The binder, an antibody Fv, covered a mixed surface on an endonuclease from Bacteroidota: a largely hydrophobic patch of strands, the side of a neighbouring helix, and loops that offered both polar groups and nonpolar side chains. Every structure here came from a model, and every effect on binding was predicted from those structures rather than measured.

The target sequence was: MKYYVYVLKSTMIEKHYVGFSTNVPRRLREHNAGKNRSTKPYRPYEILFIEAFDNKEGALSREKFLKSGQGREYIKKASWRNPPEADRLNTSPPMAGRI

The starting binder was: VH: QVQLVQSGAEVKKPGASVKVSCKASGYTFTSNLIHWVRQAPGQGLEWMGRINLKSGITKYAPRLQDRVTMTRDTSTSTVYMELSSLRSEDTAVYYCARLPPLNDPTEDYWGQGTTVTVSS VL: DVVMTQSPLSLPVTLGQPASISCKSSNSLEFLGMLAFLNWFQQRPGQSPRRLIYEASKRDSGVPDRFSGSGSGTDFTLKISRVEAEDVGVYYCMQNFQSVYTFGQGTRLEIK

Structure prediction before any mutation:
């Protein structure tokens, strides 16, 4: 089973949302339909990037990093979604060399 | 029902600017993004950029970013596309469109198009 | 920018026969096989464009089931199982993988 950490970018204000899911397309639809209180006011969102993990612990650790101050700086430097040819199996923060 | 109504046709000389309006009505909370797409005579579609109607945040096609400006007036639900330093190759039909975000099943909606002719 | 290349550019088809349009991108339009950032648009003569397919294979509301999309990575296909007279027009693929959207050159479908 694959676990995904995803980062959304608001098209309304300069704001990002970091989430964790096994089904990113469903979660994006839920966010843009207004089903999440924290994202509802700043819809619509688009995907900035997604990272895949083979285990839940790695995904949760990465989510926690991306929600931290260092993670926010990492996200600010990110400019677009990564090509899908590289499967990023990430297990530990910080991930500074993985821009 | 969502409708996008554009301003009328324009004839301009090279070096001038044109400003096309697009008034949205019936718009829902699911998307505020209005895109601009142009089509030269007998040619394909070219994406020009987008604007968020509520925030005014824009993204432009790199080929046009030095000449295009998109703005909006939230009180009238209207977006504007201005293209400066016009050239003959800018002759086209200009569309505004509501394109749903990725994986959003809601319908797209297009304005009727505005013909801009650039001739000396 | 992601370059979108369609083939054929002109597609004469007999009524009732299938049609197939190819779209190739210069970069993969999938992220980890999970999302396909590929759309198909139809433009009938004298009309504004209309989206037919999103996420490579999902039909928009009101689009007949004779239209289907498939493909992954860089290679995508739009198929019409039985061409009808109302299907005449130009078909465009478009990528929304990057924040800068790009269209293919278009495929003109005609009844022969």
């Amino acid at each position: 089973m694959k676990y995904y950490v995803y980062v959304l970018k608001s098209t309304m204000i300069e704001k990002h949302y970091v989430g964790f899911s096994t089904n990113v397309p469903r979660r994006l639809r839920e966010h843009n339909a207004g089903k999440n209180r924290s994202t509802k006011p700043y819809r619509p969102y688009e995907i900035l990037f997604i990272e895949a993990f083979d285990n839940k612990e790695g995904a949760l650790s990465r989510e926690k990093f991306l929600k931290s101050g260092q993670g926010r700086e990492y996200i600010k430097k990110a400019s677009w979604r990564n090509p899908p040819e590289a499967d990023r199996l990430n297990t530990s923060p910080p991930m500074a060399g993985r821009i | 029902q969502v409708q996008l109504v554009q301003s009328g046709a324009e004839v301009k000389k090279p070096g001038a600017s044109v400003k096309v309006s697009c008034k949205a009505s019936g718009y829902t909370f699911t998307s505020n993004l209005i895109h601009w797409v142009r089509q030269a005579p007998g040619q394909g579609l070219e994406w020009m950029g987008r604007i968020n109607l509520k925030s005014g945040i824009t993204k432009y096609a790199p080929r046009l970013q030095d000449r295009v400006t998109m703005t909006r007036d939230t009180s009238t639900s209207t977006v504007y596309m201005e293209l400066s330093s016009l050239r003959s190759e800018d002759t086209a039909v200009y569309y505004c469109a509501r394109l749903p975000p990725l994986n959003d099943p809601t319908e797209d909606y297009w304005g009727q198009g505005t013909t801009v002719t650039v001739s000396s | 920018d992601v370059v979108m290349t369609q083939s054929p550019l002109s597609l004469p088809v007999t009524l009732g026969q299938p049609a197939s349009i190819s779209c190739k991108s210069s970069n993969s339009l999938e992220f980890l096989g999970m999302l396909a950032f590929l759309n198909w648009f139809q433009q009938r003569p004298g009309q504004s464009p209309r989206r037919l397919i999103y996420e490579a294979s999902k039909r928009d509301s009101g689009v007949p089931d004779r239209f289907s999309g498939s493909g992954s990575g860089t290679d995508f296909t739009l198929k019409i199982s039985r061409v009808e007279a109302e299907d005449v027009g130009v078909y465009y693929c478009m990528q929304n993988f990057q924040s800068v959207y790009t269209f293919g050159q278009g495929t003109r479908l005609e009844i022969k």

Binder residues carry the prefix H: for the heavy chain or L: for the light chain, and residues without a prefix belong to the target. Numbering is sequential along each chain and follows no antibody scheme. Each mutant was compared with its parent sequence, the best design up to that point.

The first mutant had valine in place of H:Thr30 in CDR-H1 and tryptophan in place of L:Phe31 in CDR-L1. The threonine had made no lasting contact with the target, while the phenylalanine had rested on Ile50. This variant was predicted to bind the target about as well as the parent sequence. The valine grazed Pro44, and the tryptophan spread over Phe49, Ile50 and Pro83. Covering more surface thus brought no evident benefit, and neither mutation was kept.

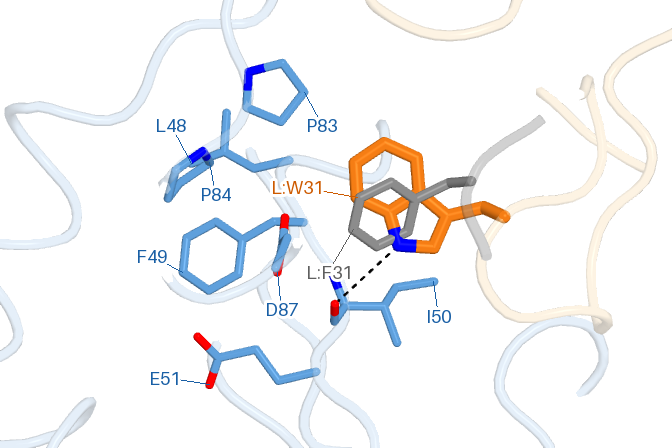
Tryptophan in place of L:Phe31 near Phe49, Ile50 and Pro83, with the old side chain in gray, the new one in orange and target residues in blue. Dashes in these pictures mark polar contacts in a single prediction; the text follows the consensus of the predictions, so the two can differ.

Next came arginine in place of H:Asn103 in CDR-H3. The asparagine had hydrogen-bonded to the backbone of Pro25 and, through its own backbone, to Arg29. The predicted outcome for engagement of the target was a loss. The mutant could not be placed reliably on the target, so its contacts were unknown. A long, positive side chain may have been a poor match for a helix already carrying Arg29. The asparagine stayed.

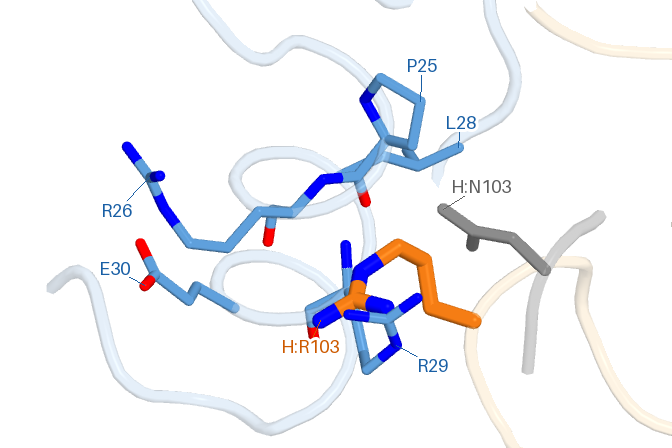
Arginine in place of H:Asn103, overlaid on the parent's pose beside Pro25, Arg26, Leu28 and Arg29.

Another mutant put tryptophan in place of L:Ser28, a CDR-L1 residue without any consistent target contact. This variant was a stronger predicted binder than the parent sequence and replaced it. The tryptophan found no consistent partner either, but the binder shifted. H:Ile57 met Thr11, H:Asn103 leaned on Arg29 and L:Phe37 reached Ile47, while H:Ser55 lost a hydrogen bond to the Met12 backbone and L:Met34 left Tyr4 and Val24. The benefit may have been indirect, as no contact of the new ring explained it.

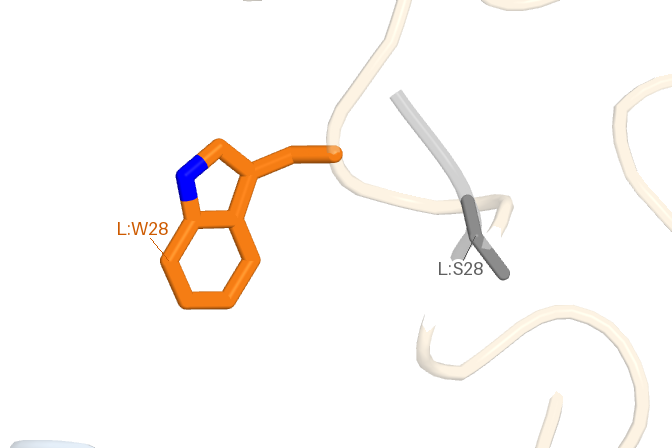
Tryptophan in place of L:Ser28, with the old binder overlaid on the new pose and no target residue near enough to draw.

Glycine in place of H:Ser55 in CDR-H2 was then paired with phenylalanine in place of L:Leu32 in CDR-L1. The serine had hydrogen-bonded to the Thr11 backbone and touched Met12, and the leucine had lain against Tyr4 and Ile50. The double mutant was computed to bind the target better, and both mutations were carried forward. The glycine only skimmed Met12, whereas the phenylalanine kept the leucine's partners and added Ala52, Pro84 and Asp87. The pose moved again, bringing H:Asn52 onto Met12, H:Asn103 onto Leu28 and L:Trp28 onto Pro84, at the cost of the contacts gained in the previous step. A broad ring plausibly suited the strand surface, and glycine may have let CDR-H2 settle, but their contributions could not be separated.

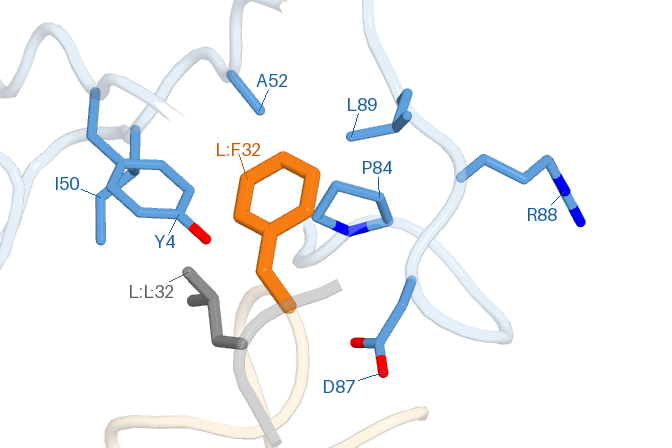
Phenylalanine in place of L:Leu32 among Tyr4, Ile50, Ala52, Pro84 and Asp87.

In CDR-H1, tyrosine was tried in place of H:Leu33, which had touched both Thr11 and Pro44. The predicted outcome for target engagement was a large loss, so the leucine remained. The tyrosine held on to Thr11 alone, and nearby H:Asn52 lost its hydrogen bond to the Thr11 backbone along with its packing against Thr11 and Met12. The ring was probably too bulky for this spot and dislodged its neighbour.

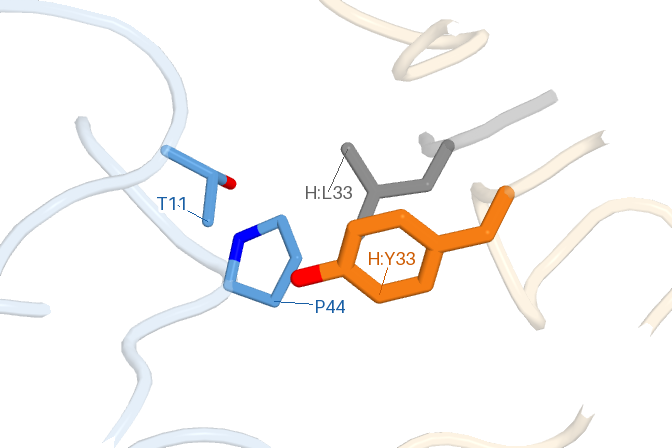
Tyrosine in place of H:Leu33 beside Thr11 and Pro44.

The following mutant had valine in place of H:Pro101, a CDR-H3 residue that had sat against Pro44. In predicted binding it was no different from the parent sequence, and it was set aside. The valine covered Pro44 too, although L:Phe97 slipped off Asn82. A small nonpolar side chain seemed sufficient here, with no special need for proline's rigid ring.

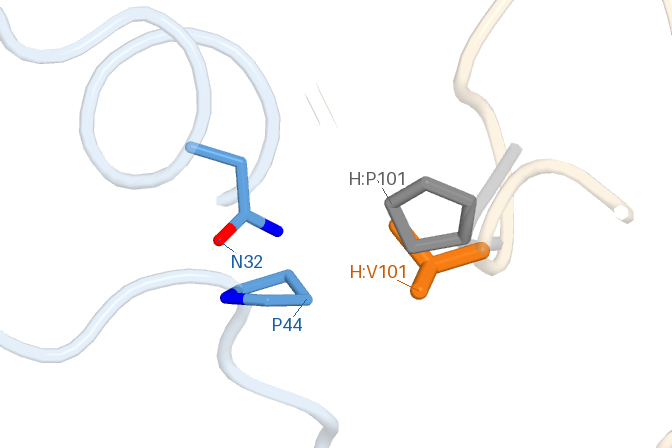
Valine in place of H:Pro101 near the target's Asn32 and Pro44.

In CDR-L3, tyrosine went in place of L:Ser99, which had formed a hydrogen bond with Glu46. The variant was expected to bind the target about as well, and the serine was retained. The tyrosine gave up that bond and lay against Ile99 at the target's C-terminus, while H:Asn103 came away from Leu28. Either the new packing offset these losses or the serine's bond had contributed little.

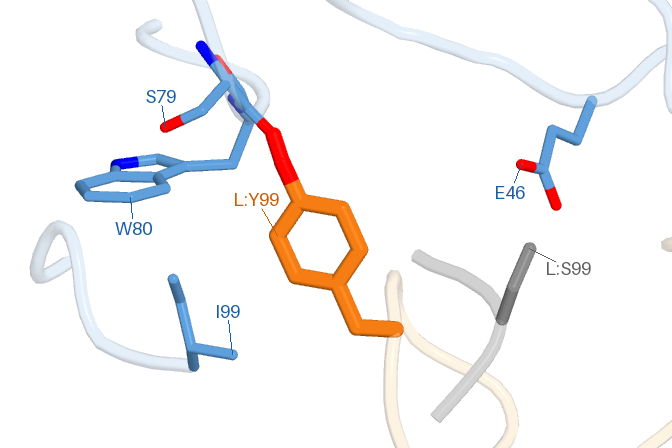
Tyrosine in place of L:Ser99 with the target's Glu46, Trp80 and Ile99.

Serine in place of L:Trp28, a return to the starting residue, was combined with phenylalanine in place of L:Leu35, also in CDR-L1. By now the tryptophan had been lying along Pro84, Glu85 and Ala86, and the leucine against Pro25 and Ile47. The computed outcome for engagement was essentially no change, so the parent sequence stood. The serine made no regular contact, while the phenylalanine added Val24 and Leu28 to the leucine's partners. Elsewhere, H:Asn103 left Leu28, L:Phe31 left Pro83 and L:Phe97 left Asn82. A gain at one position may have masked a loss at the other, though the pair alone could not establish that.

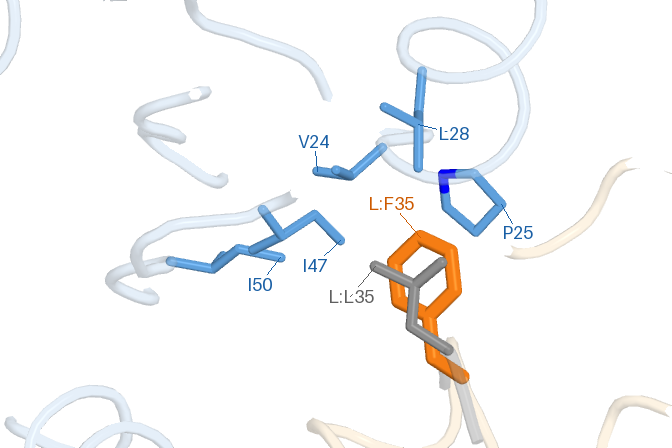
Phenylalanine in place of L:Leu35 near Val24, Pro25, Leu28 and Ile47.

Lysine was then put in place of H:Gly55, which had made only glancing contact with Met12. This variant was a far weaker predicted binder than the parent sequence and was dropped. The lysine did press against Met12, but the binder moved. H:Asn103 lost its hydrogen bond to the Pro25 backbone and its contact with Leu28, and L:Trp28 left Pro84, while L:Phe37 and L:Phe97 picked up contacts around Ile47. Making room for a long, charged side chain apparently disturbed distant parts of the interface.

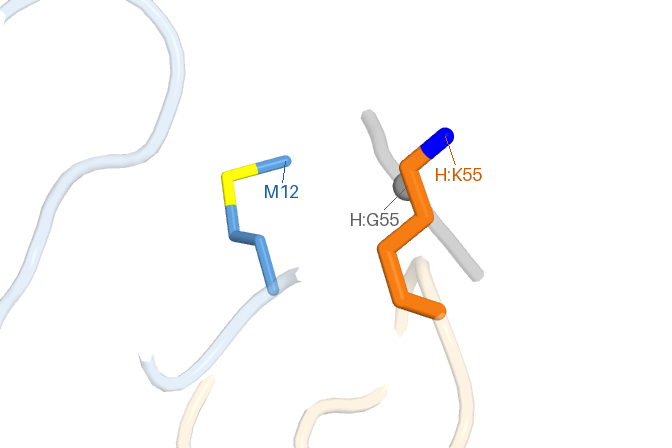
Lysine in place of H:Gly55 next to Met12.

Another mutation placed histidine where L:Ser99 had been hydrogen-bonding to Glu46. The histidine variant was modelled as binding about equally well and was not adopted. It kept a bond to Glu46, packed against that residue and added a hydrogen bond to the Ile47 backbone. However, the pose shifted, separating H:Asn103 from Leu28, L:Trp28 from Pro84 and L:Phe31 from Ile47. The local gains may have been cancelled by this lost packing.

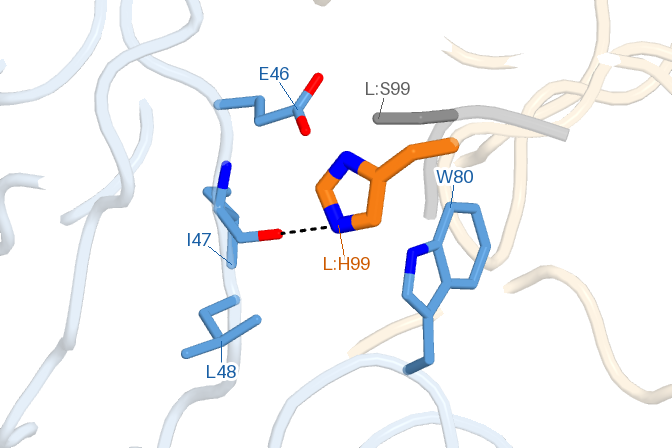
Histidine in place of L:Ser99 near Glu46, Ile47 and Leu48, with the old binder overlaid on the new pose.

Methionine in place of H:Gly55 set an uncharged side chain where the glycine had just brushed Met12. The predicted outcome for engagement was a loss, and the glycine stayed. The methionine packed against Met12, but H:Asn52 lost a hydrogen bond and its packing with Thr11, and H:Ile57 parted from Ile13. Since both lysine and methionine had fared badly, charge alone was an unlikely cause. Length, or the loss of glycine's backbone freedom, fitted both results.

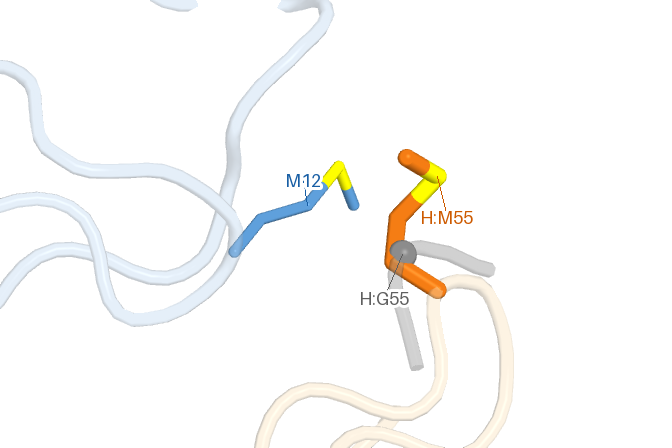
Methionine in place of H:Gly55 next to Met12.

The next mutant carried leucine in place of H:Asn52 in CDR-H2 and histidine in place of L:Glu30 in CDR-L1. The asparagine had hydrogen-bonded to both the backbone and side chain of Thr11 while nestling against Thr11 and Met12. The glutamate had only grazed Pro83 and Pro84. This variant was a much weaker predicted binder than the parent sequence, and neither mutation was kept. The leucine preserved the packing but not the hydrogen bonds, and the histidine had no settled partner. H:Leu33 also left Thr11, H:Ile57 left Ile13 and L:Trp28 left Pro84, although L:Leu35 gained Ile50. Removing the amide was the likelier cause, since leucine matches its size without its polarity, but neither mutation was tested alone.

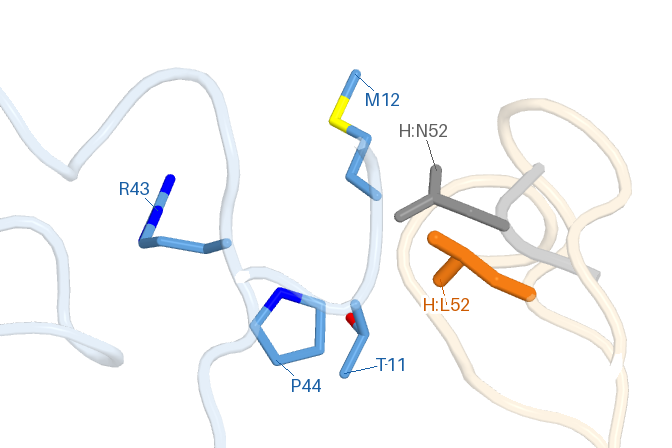
Leucine in place of H:Asn52 near Thr11, Met12, Arg43 and Pro44.

Isoleucine in place of H:Leu33 was tested together with tyrosine in place of L:Ser99. The leucine had spanned Thr11 and Pro44, and the serine had bonded to Glu46. The variant was predicted to bind the target about as well, leaving the parent sequence unchanged. The isoleucine kept both of the leucine's contacts, while the tyrosine lightly touched Lys9, Glu46 and Leu48. Because that tyrosine had been neutral by itself, the heavy-chain position seemed to accept another aliphatic residue of the same size.

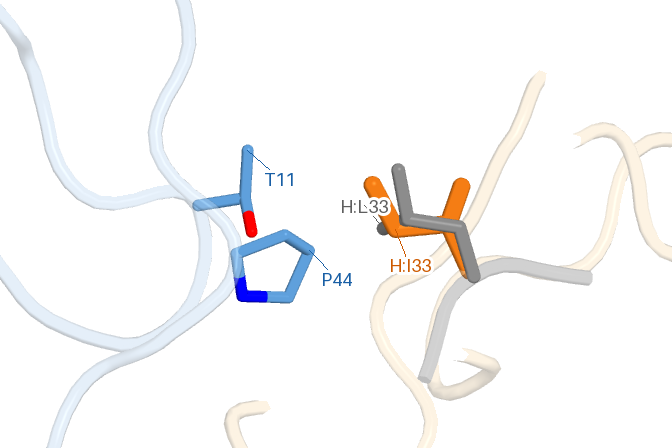
Isoleucine in place of H:Leu33 beside Thr11 and Pro44.

Glutamine in place of H:Asn32 lengthened a CDR-H1 side chain that had made faint contact with Arg43 and Pro44. The computed outcome for engagement was no appreciable change, and the asparagine was retained. The glutamine had no persistent contact, which suggested that little had depended on this marginal one.

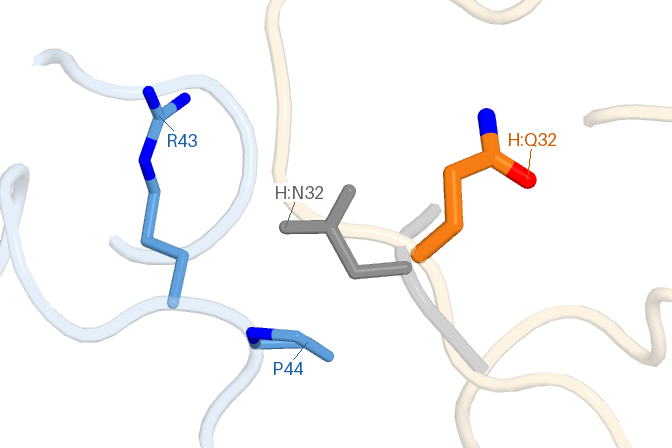
Glutamine in place of H:Asn32 near Arg43 and Pro44.

Glutamine was also tried in place of H:Leu102 in CDR-H3, where the leucine had rested on Leu28. This variant was a stronger predicted binder than the parent sequence, and the mutation was kept. The glutamine lay against Glu46 and hydrogen-bonded to the Ile47 backbone. H:Pro101 gained contact with the target's Asn32 and L:Phe37 with Ile47, while H:Asn103 left Leu28. The amide probably satisfied an exposed backbone group on the strand, which a leucine side chain cannot do.

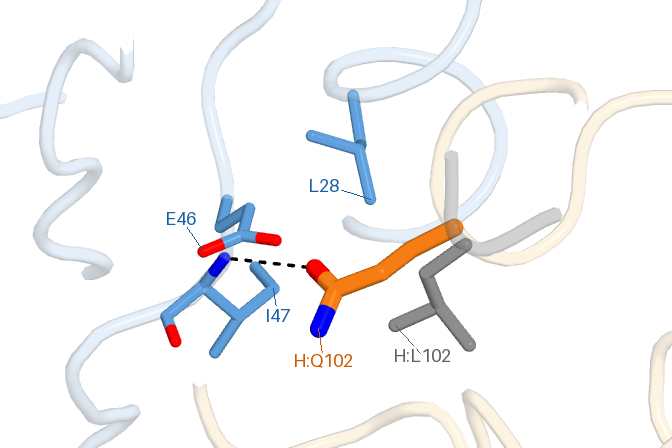
Glutamine in place of H:Leu102 among Leu28, Glu46 and Ile47.

That mutant was the best design overall, predicted to bind far better than the start and modelled with a confident interface. It carried tryptophan in place of L:Ser28, phenylalanine in place of L:Leu32, glycine in place of H:Ser55 and glutamine in place of H:Leu102.

Its sequence was: VH: QVQLVQSGAEVKKPGASVKVSCKASGYTFTSNLIHWVRQAPGQGLEWMGRINLKGGITKYAPRLQDRVTMTRDTSTSTVYMELSSLRSEDTAVYYCARLPPQNDPTEDYWGQGTTVTVSS VL: DVVMTQSPLSLPVTLGQPASISCKSSNWLEFFGMLAFLNWFQQRPGQSPRRLIYEASKRDSGVPDRFSGSGSGTDFTLKISRVEAEDVGVYYCMQNFQSVYTFGQGTRLEIK

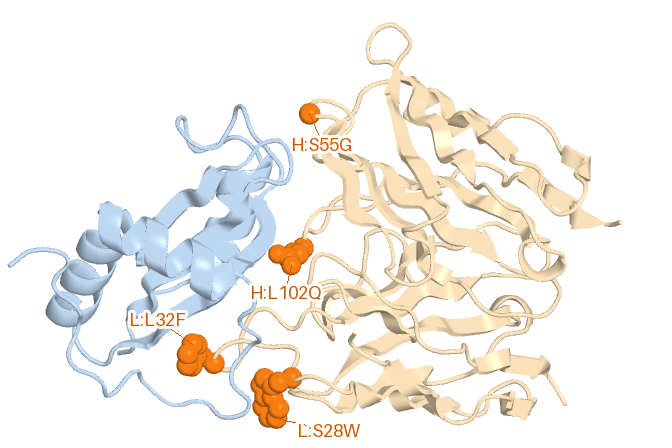
The whole final complex, with the target in pale blue, the binder in pale orange and the side chains that differ from the start as orange spheres.

Taken together, the predictions favored a close, partly polar fit from the heavy chain. Around Thr11, Met12 and Pro44, this meant a hydrogen-bonding amide at H:Asn52, a medium aliphatic side chain at H:Leu33, a small nonpolar one at H:Pro101 and minimal bulk at H:Gly55. At the strand, it meant an amide at H:Gln102 to meet the Ile47 backbone, beside the salt bridge from H:Arg50 to Glu46, which was never varied. From the light chain, the favored design offered a broad hydrophobic face: L:Phe31, L:Phe32, L:Met34 and L:Leu35 covered the patch around Tyr4, Pro25, Ile47 and Ile50, and L:Trp28 lay on Pro83 and Pro84.

The predictions disfavored tyrosine in place of H:Leu33, long side chains in place of H:Gly55, arginine in place of H:Asn103 and, less certainly, a nonpolar replacement for H:Asn52. Larger residues in place of L:Phe31 or L:Ser99 brought no evident gain. On this surface, a new contact tended to be worth little if it loosened the binder's modelled hold on the Thr11 loop.